Substitutions in a minibinder directed at a YdhG-like domain

The target is a YdhG-like domain-containing protein from Eubacteriales.

Target sequence: MGVASVSEYVASLNEEQQRYICAFIEFMNAEYPQLTNKISFSMPMWLVGKKMNEGYVAVSAAKNHFSIHFSDEEFLNRLAVSLPACKKGKRCINIKYGDKPSLHAVEASIGDFLKIYRSDGSSSL

Starting binder sequence: MFIFALMTDDQLEAFVFRELRRLTRRLIRGGYSPDEIEDIVAAELDLLLYEFFEAHKAAEEAAQ

Folding the sequences together gives this model.
């Protein structure tokens, strides 16, 4: 069925997939330690709030691409315009393994994504 | 309509996994390759999460 932890998910991956997933986890832990990391839908997921409908970022490693999922369709549509080499799903962007420029661009955009969910006066960090 | 808007995150996950498991069984019986099944199931997950967020967005707008 689904995996119970991020560690179990990572153990299910091949070496290339592990490199991408672990590097992204390290990036998120270093840059956004305030976000809650969990496993949902067999994907490592970071919640902005307490529930998925309050915002999330998630990642999955497929056979031929690394997928980054965003909870906001408008943001994803704008991001996809800037990444014409990447295939877009409804709520995800698929980055071929080896396409480091696209991966770095998506990582650089996460700060702007998080601003969508900041309310007036509630953010102290 | 707004069935997804009433689900908790845990209820949604259980529902989605049930649907994806049923789809996978159907595709295996249909003779689809493992690569085809992976692609189809991943697309279905993406669609179900999209519908979940659209239902929540619509419910929030209606409650204004």
């Amino acid at each position: 069925m689904g995996v119970a932890s991020v560690s179990e998910y990572v153990a299910s991956l091949n070496e290339e997939q592990q490199r991408y997933i672990c590097a992204f986890i390290e990036f998120m832990n270093a840059e956004y330690p305030q976000l809650t990391n969990k496993i949902s839908f067999s994907m490592p997921m970071w919640l902005v709030g307490k529930k998925m409908n309050e915002g999330y970022v998630a990642v999955s490693a497929a056979k031929n691409h690394f997928s980054i999922h965003f909870s906001d369709e408008e943001f994803l549509n704008r991001l996809a315009v800037s990444l014409p080499a990447c295939k877009k799903g409804k709520r995800c962007i698929n980055i071929k393994y080896g396409d480091k420029p696209s991966l770095h661009a998506v990582e650089a955009s996460i700060g702007d994504f998080l601003k969508i969910y900041r309310s007036d006066g509630s953010s102290s960090l | 309509m707004f069935i997804f808007a009433l689900m908790t995150d845990d209820q949604l996950e259980a529902f989605v996994f049930r649907e994806l498991r049923r789809l996978t069984r159907r595709l295996i019986r249909g003779g689809y390759s493992p690569d085809e099944i992976e692609d189809i199931v991943a697309a279905e997950l993406d669609l179900l999460l999209y519908e979940f967020f659209e239902a929540h967005k619509a419910a929030e707008e209606a409650a204004q």

However plausible they seem, the structures and binding effects described here are computed predictions, not measurements.

The first mutant changes binder Tyr50 to His, at a position in helix 3 where the tyrosine rests against target Lys90 and Arg91. The substitution is predicted to be strongly advantageous, and the mutant becomes the current lead. Histidine keeps the Lys90 contact and forms a hydrogen bond with Arg91, while binder Leu12, Asp46 and Phe52 gain contacts with target Met52, Cys92 and Asn53, respectively. The smaller polar ring may let the binder settle closer.

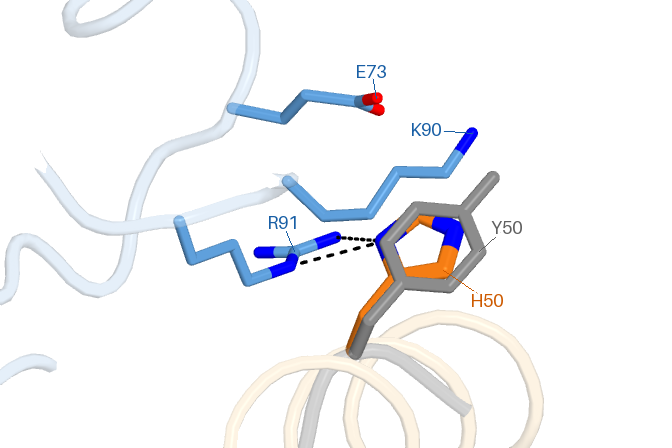
Tyr50 to His near target Glu73, Lys90 and Arg91, with the old side chain in gray, the new one in orange and target residues in blue. Only one of the repeated predictions is pictured each time, with dashes for its possible hydrogen bonds; a bond that most other predictions lack is treated as absent in the text.

In binder helix 2, Val16 to Ala is combined with Phe17 to Tyr. Both original residues touch target Phe41, and Phe17 also meets target Gly2. This mutant scores below the current lead. Ala16 still reaches Phe41, but Tyr17 trades both partners for target Met1. Thinner nonpolar cover over Phe41 is a likely cause, to which either substitution could contribute.

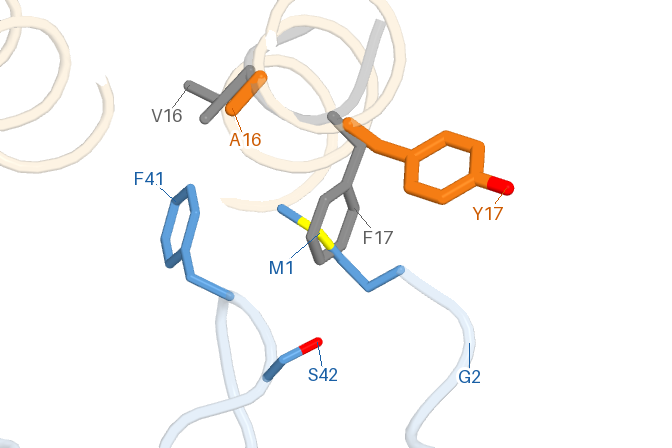
Val16 to Ala and Phe17 to Tyr, with target Met1, Gly2, Phe41 and Ser42.

The next mutant pairs Asp35 to Tyr with His50 to Gln. The aspartate forms a salt bridge with target Lys63, and the histidine engages target Lys90 and Arg91. Together the substitutions are expected to hurt severely. The binder cannot be placed reliably, so it is unclear which of the two polar sites is responsible.

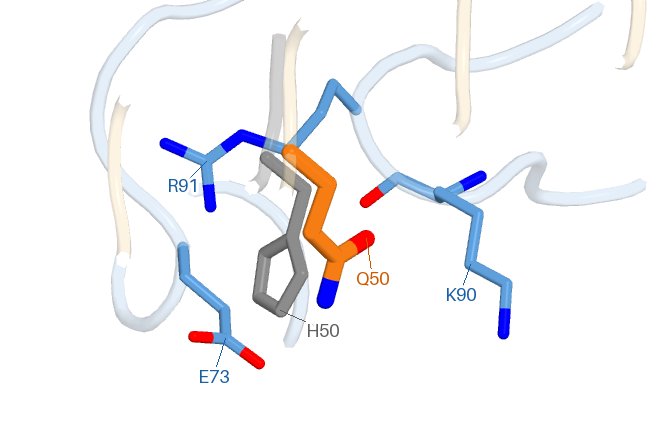
His50 to Gln beside target Glu73, Lys90 and Arg91.

Val16 to Ile enlarges a side chain lying against target Phe41, while the accompanying Glu60 to Phe alters one with no lasting target contact. The pair is predicted to be damaging. Ile16 still touches Phe41 and Phe60 finds no steady partner, but binder Leu45 loses contact with target Met43. The extra bulk at position 16 may disturb nearby packing, although an effect of Phe60 cannot be excluded.

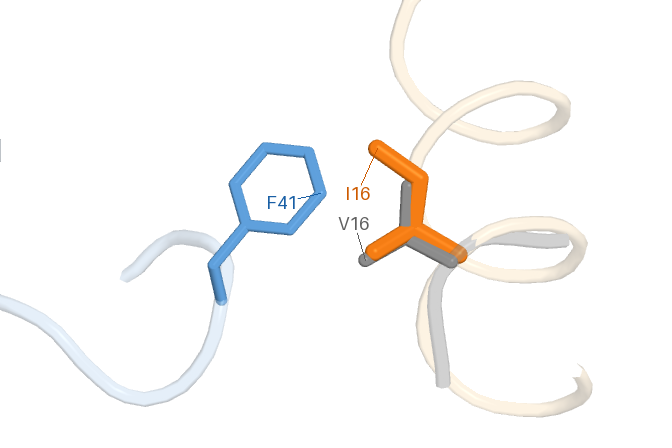
Val16 to Ile next to target Phe41.

Asp9 to Tyr and Leu45 to Tyr are introduced together. Asp9 touches target Lys51 and Met52 and hydrogen bonds to the Met52 backbone, whereas Leu45 sits against target Phe41 and Met43. The mutant scores far below the current lead. No dependable complex emerges, perhaps because the large rings fit poorly in one or both places.

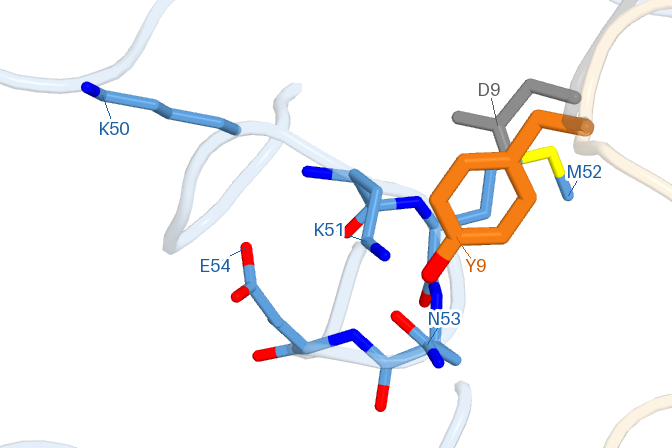
Asp9 to Tyr, overlaid on the earlier design's pose, near target Lys50, Lys51, Met52 and Asn53.

Another mutant carries Phe17 to His and Leu45 to Val. Both original side chains border target Phe41, with Phe17 also touching target Gly2 and Leu45 target Met43. These substitutions are expected to hurt. His17 contacts only target Met1, and the shorter Val45 merely grazes its former partners, suggesting that Phe41 is less well enclosed.

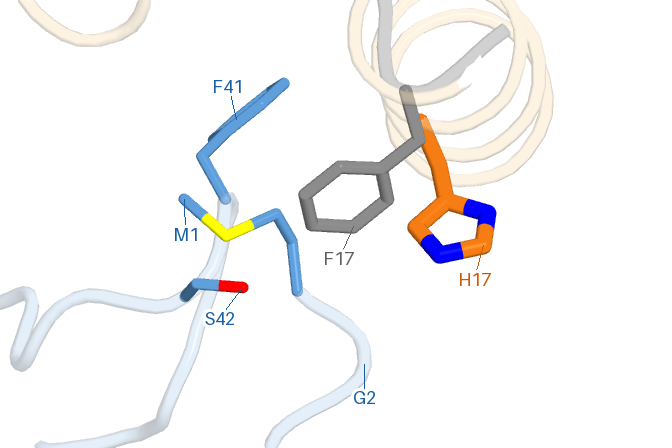
Phe17 to His among target Met1, Gly2, Phe41 and Ser42.

Asp9 to Phe, made alone, replaces the carboxylate that lies by target Lys51 and bonds to the backbone of target Met52. It is predicted to be highly damaging. The ring touches Met52 but cannot accept that hydrogen bond, and the Lys51 contact disappears. Binder Leu12, Glu13 and Phe52 also lose contacts, so the aspartate probably anchors this edge of the interface.

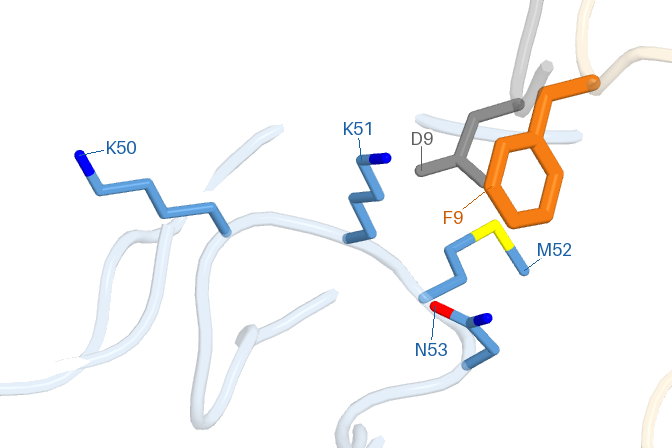
Asp9 to Phe with target Lys50, Lys51, Met52 and Asn53.

Leu12 to Pro is tested with Phe53 to Asn. The leucine contacts target Phe41 and Met52, and the phenylalanine lies among target Asn53, Tyr56, Ser71 and Arg91. The result scores well below the current lead, and its binding arrangement is uncertain. Proline may distort helix 2, while asparagine offers little nonpolar surface, and either could account for the loss.

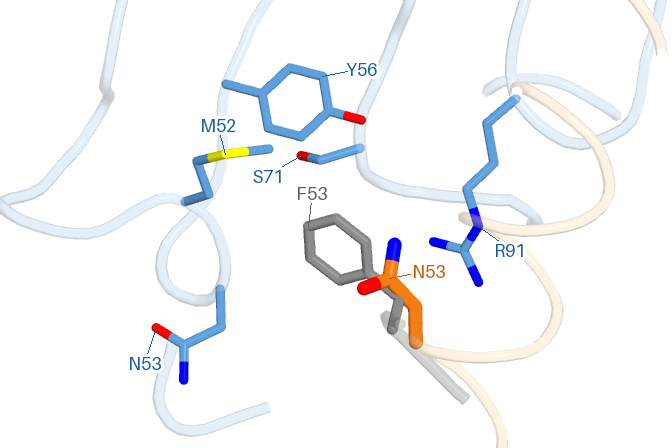
Phe53 to Asn, superimposed on the earlier design's pose, with target Asn53, Tyr56, Ser71 and Arg91.

His50 to Gln appears again, now with Glu60 to Ala. Only the histidine has steady target contacts, touching Lys90 and hydrogen bonding to Arg91. This combination is expected to hurt greatly. Gln50 touches both residues without making the hydrogen bond, and the salt bridge from binder Glu54 to Arg91 is among several contacts lost, although binder Leu47 now reaches Lys90. Since Ala60 remains unengaged, the glutamine is the likelier cause, but it has not been tested alone.

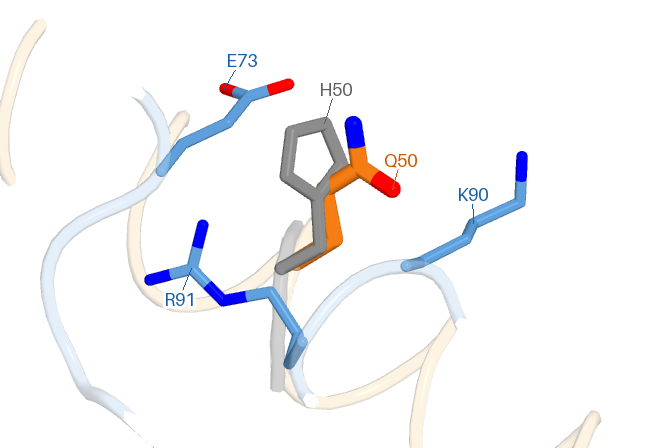
His50 to Gln shown with target Glu73, Lys90 and Arg91.

Asp46 to Gln is coupled with Glu60 to Tyr. Unlike the unengaged Glu60, Asp46 nestles against target Gly89, Lys90 and Cys92 and hydrogen bonds to the backbone of target Lys90 and Arg91. The substitutions are predicted to be very damaging, and they leave no trustworthy model of the complex. A short carboxylate suits the backbone amides of a loop, a fit that the longer, neutral glutamine may not reproduce.

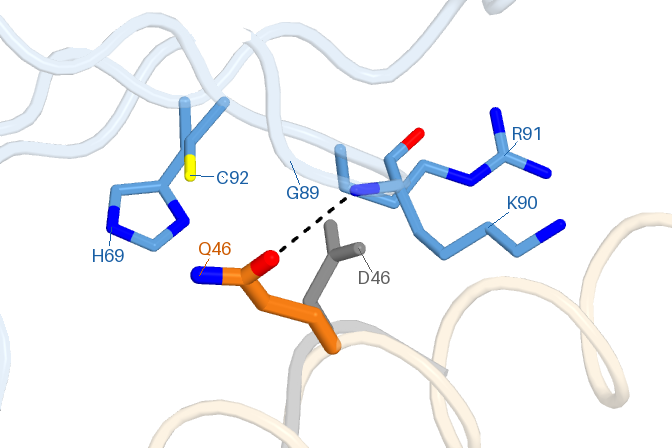
Asp46 to Gln near target Gly89, Lys90, Arg91 and Cys92.

Leu12 to Trp and Glu13 to Phe alter neighbouring binder positions. Leu12 touches target Phe41 and Met52, while Glu13 lies against target Ser40 and Phe41 and bonds to the Phe41 backbone. The mutant scores far below the current lead. Its placement is unresolved, though removal of the hydrogen bond and crowding by tryptophan are both reasonable explanations.

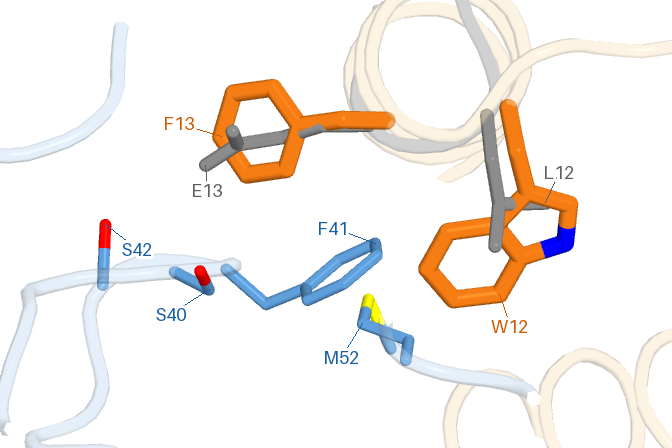
Leu12 to Trp and Glu13 to Phe, laid over the earlier design's pose, with target Ser40, Phe41, Ser42 and Met52.

In binder helix 3, Phe52 to Tyr accompanies Phe53 to Leu. The first ring touches target Met52 and Asn53, and the second target Asn53, Tyr56, Ser71 and Arg91. The pair is expected to help, and both substitutions join His50 in the current lead. Tyr52 retains Asn53, Leu53 retains Tyr56, Ser71 and Arg91, and binder Leu47 gains target Lys90. Position 53 apparently needs no aromatic ring, but the contacts do not clearly explain the gain.

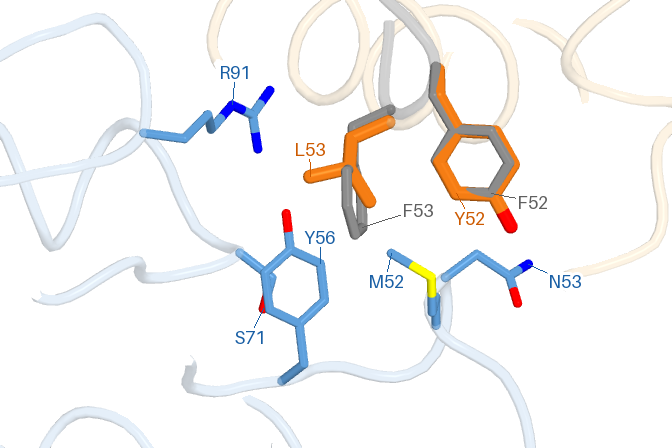
Phe52 to Tyr and Phe53 to Leu, with target Met52, Asn53, Tyr56, Ser71 and Arg91.

Leu12 to Phe and Leu49 to Ile change two residues that contact target Phe41, with Leu12 also reaching target Met52. This mutant scores above the current lead and takes its place. Both new side chains touch Phe41. Binder Glu38 gains a hydrogen bond to the backbone of target Lys63, and binder Leu53 adds target Met52 and Asn53, while binder positions 9, 12, 47 and 52 give up contacts. Reshaped nonpolar packing may seat the binder better, though neither substitution can be credited separately.

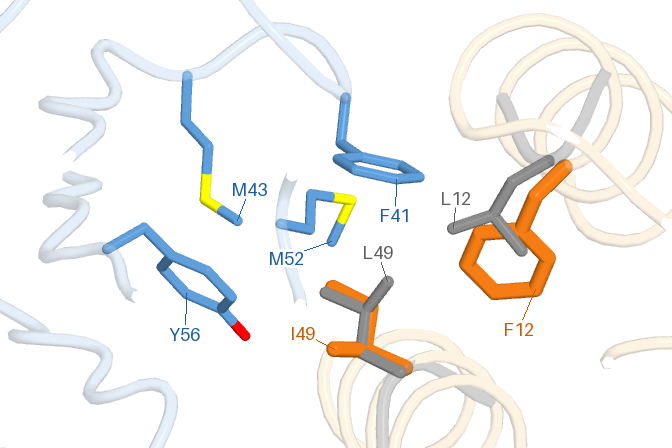
Leu12 to Phe and Leu49 to Ile around target Phe41, Met43, Met52 and Tyr56.

Phe12 to Tyr is then combined with Glu13 to Leu. Both original residues touch target Phe41, and the glutamate also bonds to its backbone and meets target Ser40. The pair is predicted to be severely damaging, with no reliable bound arrangement. Leucine cannot supply the side-chain hydrogen bond, and the tyrosine hydroxyl may be awkward in nonpolar surroundings.

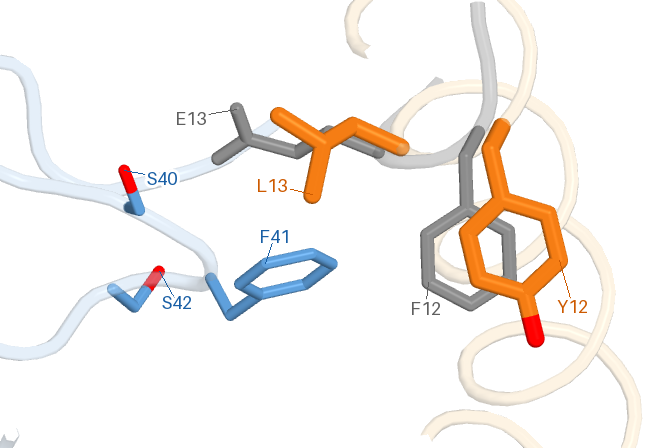
Phe12 to Tyr and Glu13 to Leu, overlaid on the earlier design's pose, beside target Ser40, Phe41 and Ser42.

Glu13 to Asn and Ile49 to Tyr affect, respectively, the hydrogen bond to the backbone of target Phe41 and a nonpolar contact with the same residue. The mutant scores far below the current lead and cannot be positioned with confidence. Asparagine may be too short to reach the backbone, and tyrosine may be too large for the space beside Phe41.

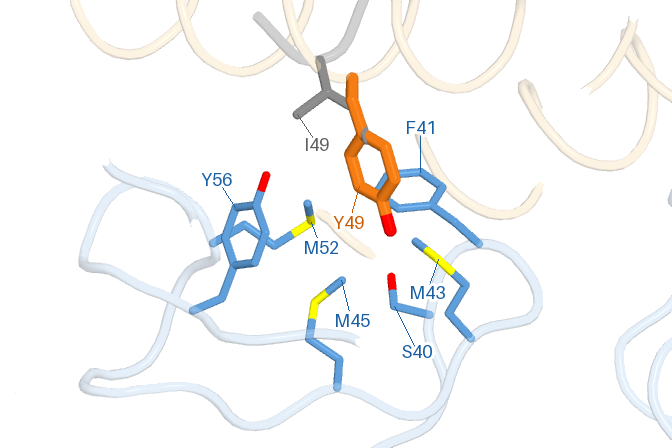
Ile49 to Tyr near target Phe41, Met43, Met45, Met52 and Tyr56.

Asp35 to Gly removes the side chain that forms a salt bridge with target Lys63. The substitution is predicted to be tolerated but brings no clear gain, so the current lead is kept. Glycine makes no persistent target contact, which implies that this salt bridge contributes little. Its loss alone is therefore unlikely to explain the earlier mutant carrying Tyr35 and Gln50.

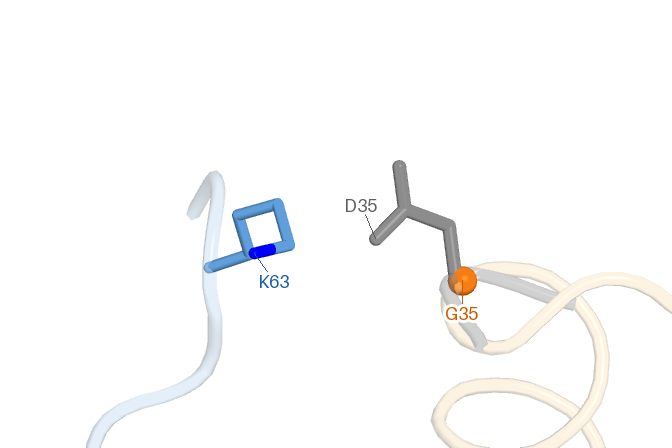
Asp35 to Gly opposite target Lys63.

Glu54 to Arg reverses a charge that pairs with target Arg91 but also lies near the negatively charged target Glu73. The mutant scores about level with the current lead and is not carried forward. Arg54 only brushes Arg91, and binder Asp46 loses its contact with target Cys92. Giving up an attraction and relieving a repulsion may roughly cancel.

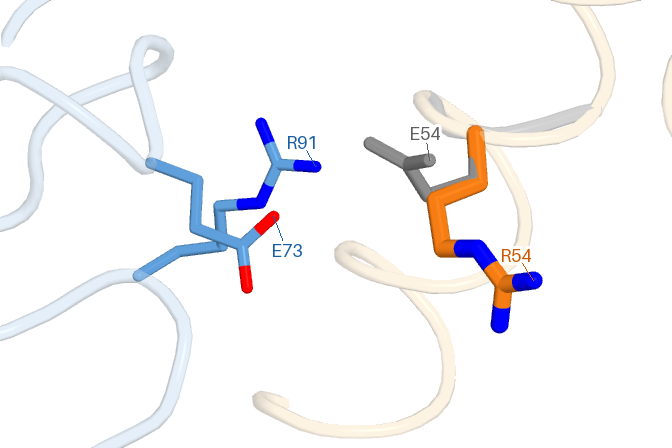
Glu54 to Arg with target Glu73 and Arg91.

Asp9 to Tyr and Glu13 to Phe put aromatic rings in place of the carboxylates that bond to the backbone of target Met52 and Phe41. They are expected to hurt badly. No convincing complex is obtained, a result consistent with the earlier substitutions at these positions and with a need for their hydrogen bonds.

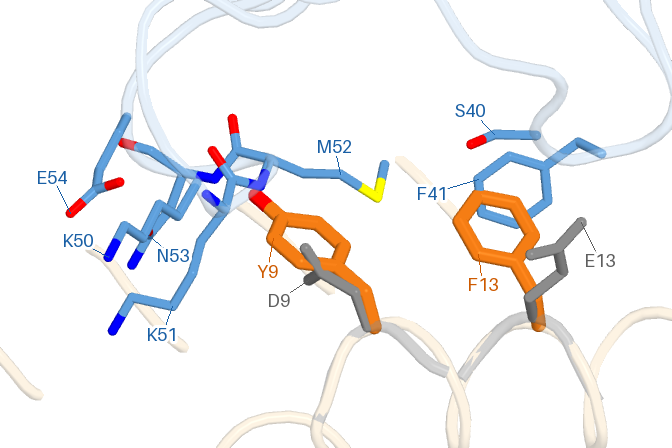
Asp9 to Tyr and Glu13 to Phe, superimposed on the earlier design's pose, with target Ser40, Phe41, Lys51 and Met52.

Val16 to Ala is paired with Leu53 to Thr. The valine touches target Phe41, and the leucine spans target Met52, Asn53, Tyr56, Ser71 and Arg91. The combination is predicted to be strongly damaging. Ala16 keeps its contact, but Thr53 retains only Arg91, and binder Asp46 loses target Gly89 and Cys92. Threonine probably leaves its site underfilled, although the alanine may share the blame.

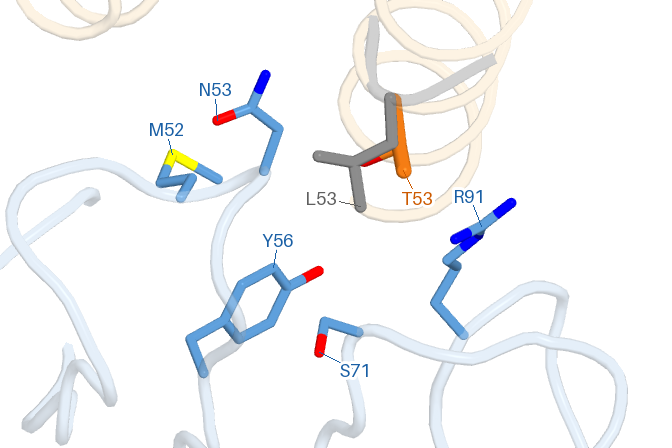
Leu53 to Thr among target Met52, Asn53, Tyr56, Ser71 and Arg91.

The best design overall carries Leu12 to Phe, Leu49 to Ile, Tyr50 to His, Phe52 to Tyr and Phe53 to Leu. It scores far above the starting binder, and its interface is predicted with confidence.

Its sequence is: MFIFALMTDDQFEAFVFRELRRLTRRLIRGGYSPDEIEDIVAAELDLLIHEYLEAHKAAEEAAQ

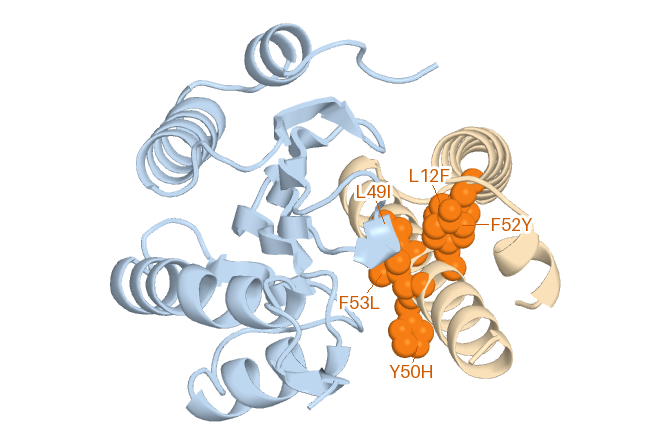
The whole final complex, with the target in pale blue, the binder in pale orange and side chains that differ from the start as orange spheres.

Against this target, the predictions favor a binder that surrounds target Phe41 with nonpolar side chains, here Phe12, Val16, Phe17, Leu45 and Ile49. They also favor a substantial hydrophobic residue such as leucine at binder position 53, facing target Tyr56, Ser71 and Arg91. Hydrogen bonds appear to hold this packing in register. Binder Asp9, Glu13 and Asp46 engage the target backbone at Met52, Phe41 and the loop containing Lys90 and Arg91, respectively. Binder His50, the only substitution predicted to help on its own, bonds to target Arg91.

The salt bridges at binder positions 35 and 54 seem individually dispensable. By contrast, the predictions argue against replacing the carboxylates at positions 9, 13 and 46, exchanging His50 for glutamine, placing polar or oversized rings around target Phe41, introducing proline into helix 2, or putting a small polar residue at binder position 53. Most of these cautions rest on paired substitutions, so they are less certain for any single position than the preference for aspartate over phenylalanine at position 9 and for histidine over tyrosine at position 50.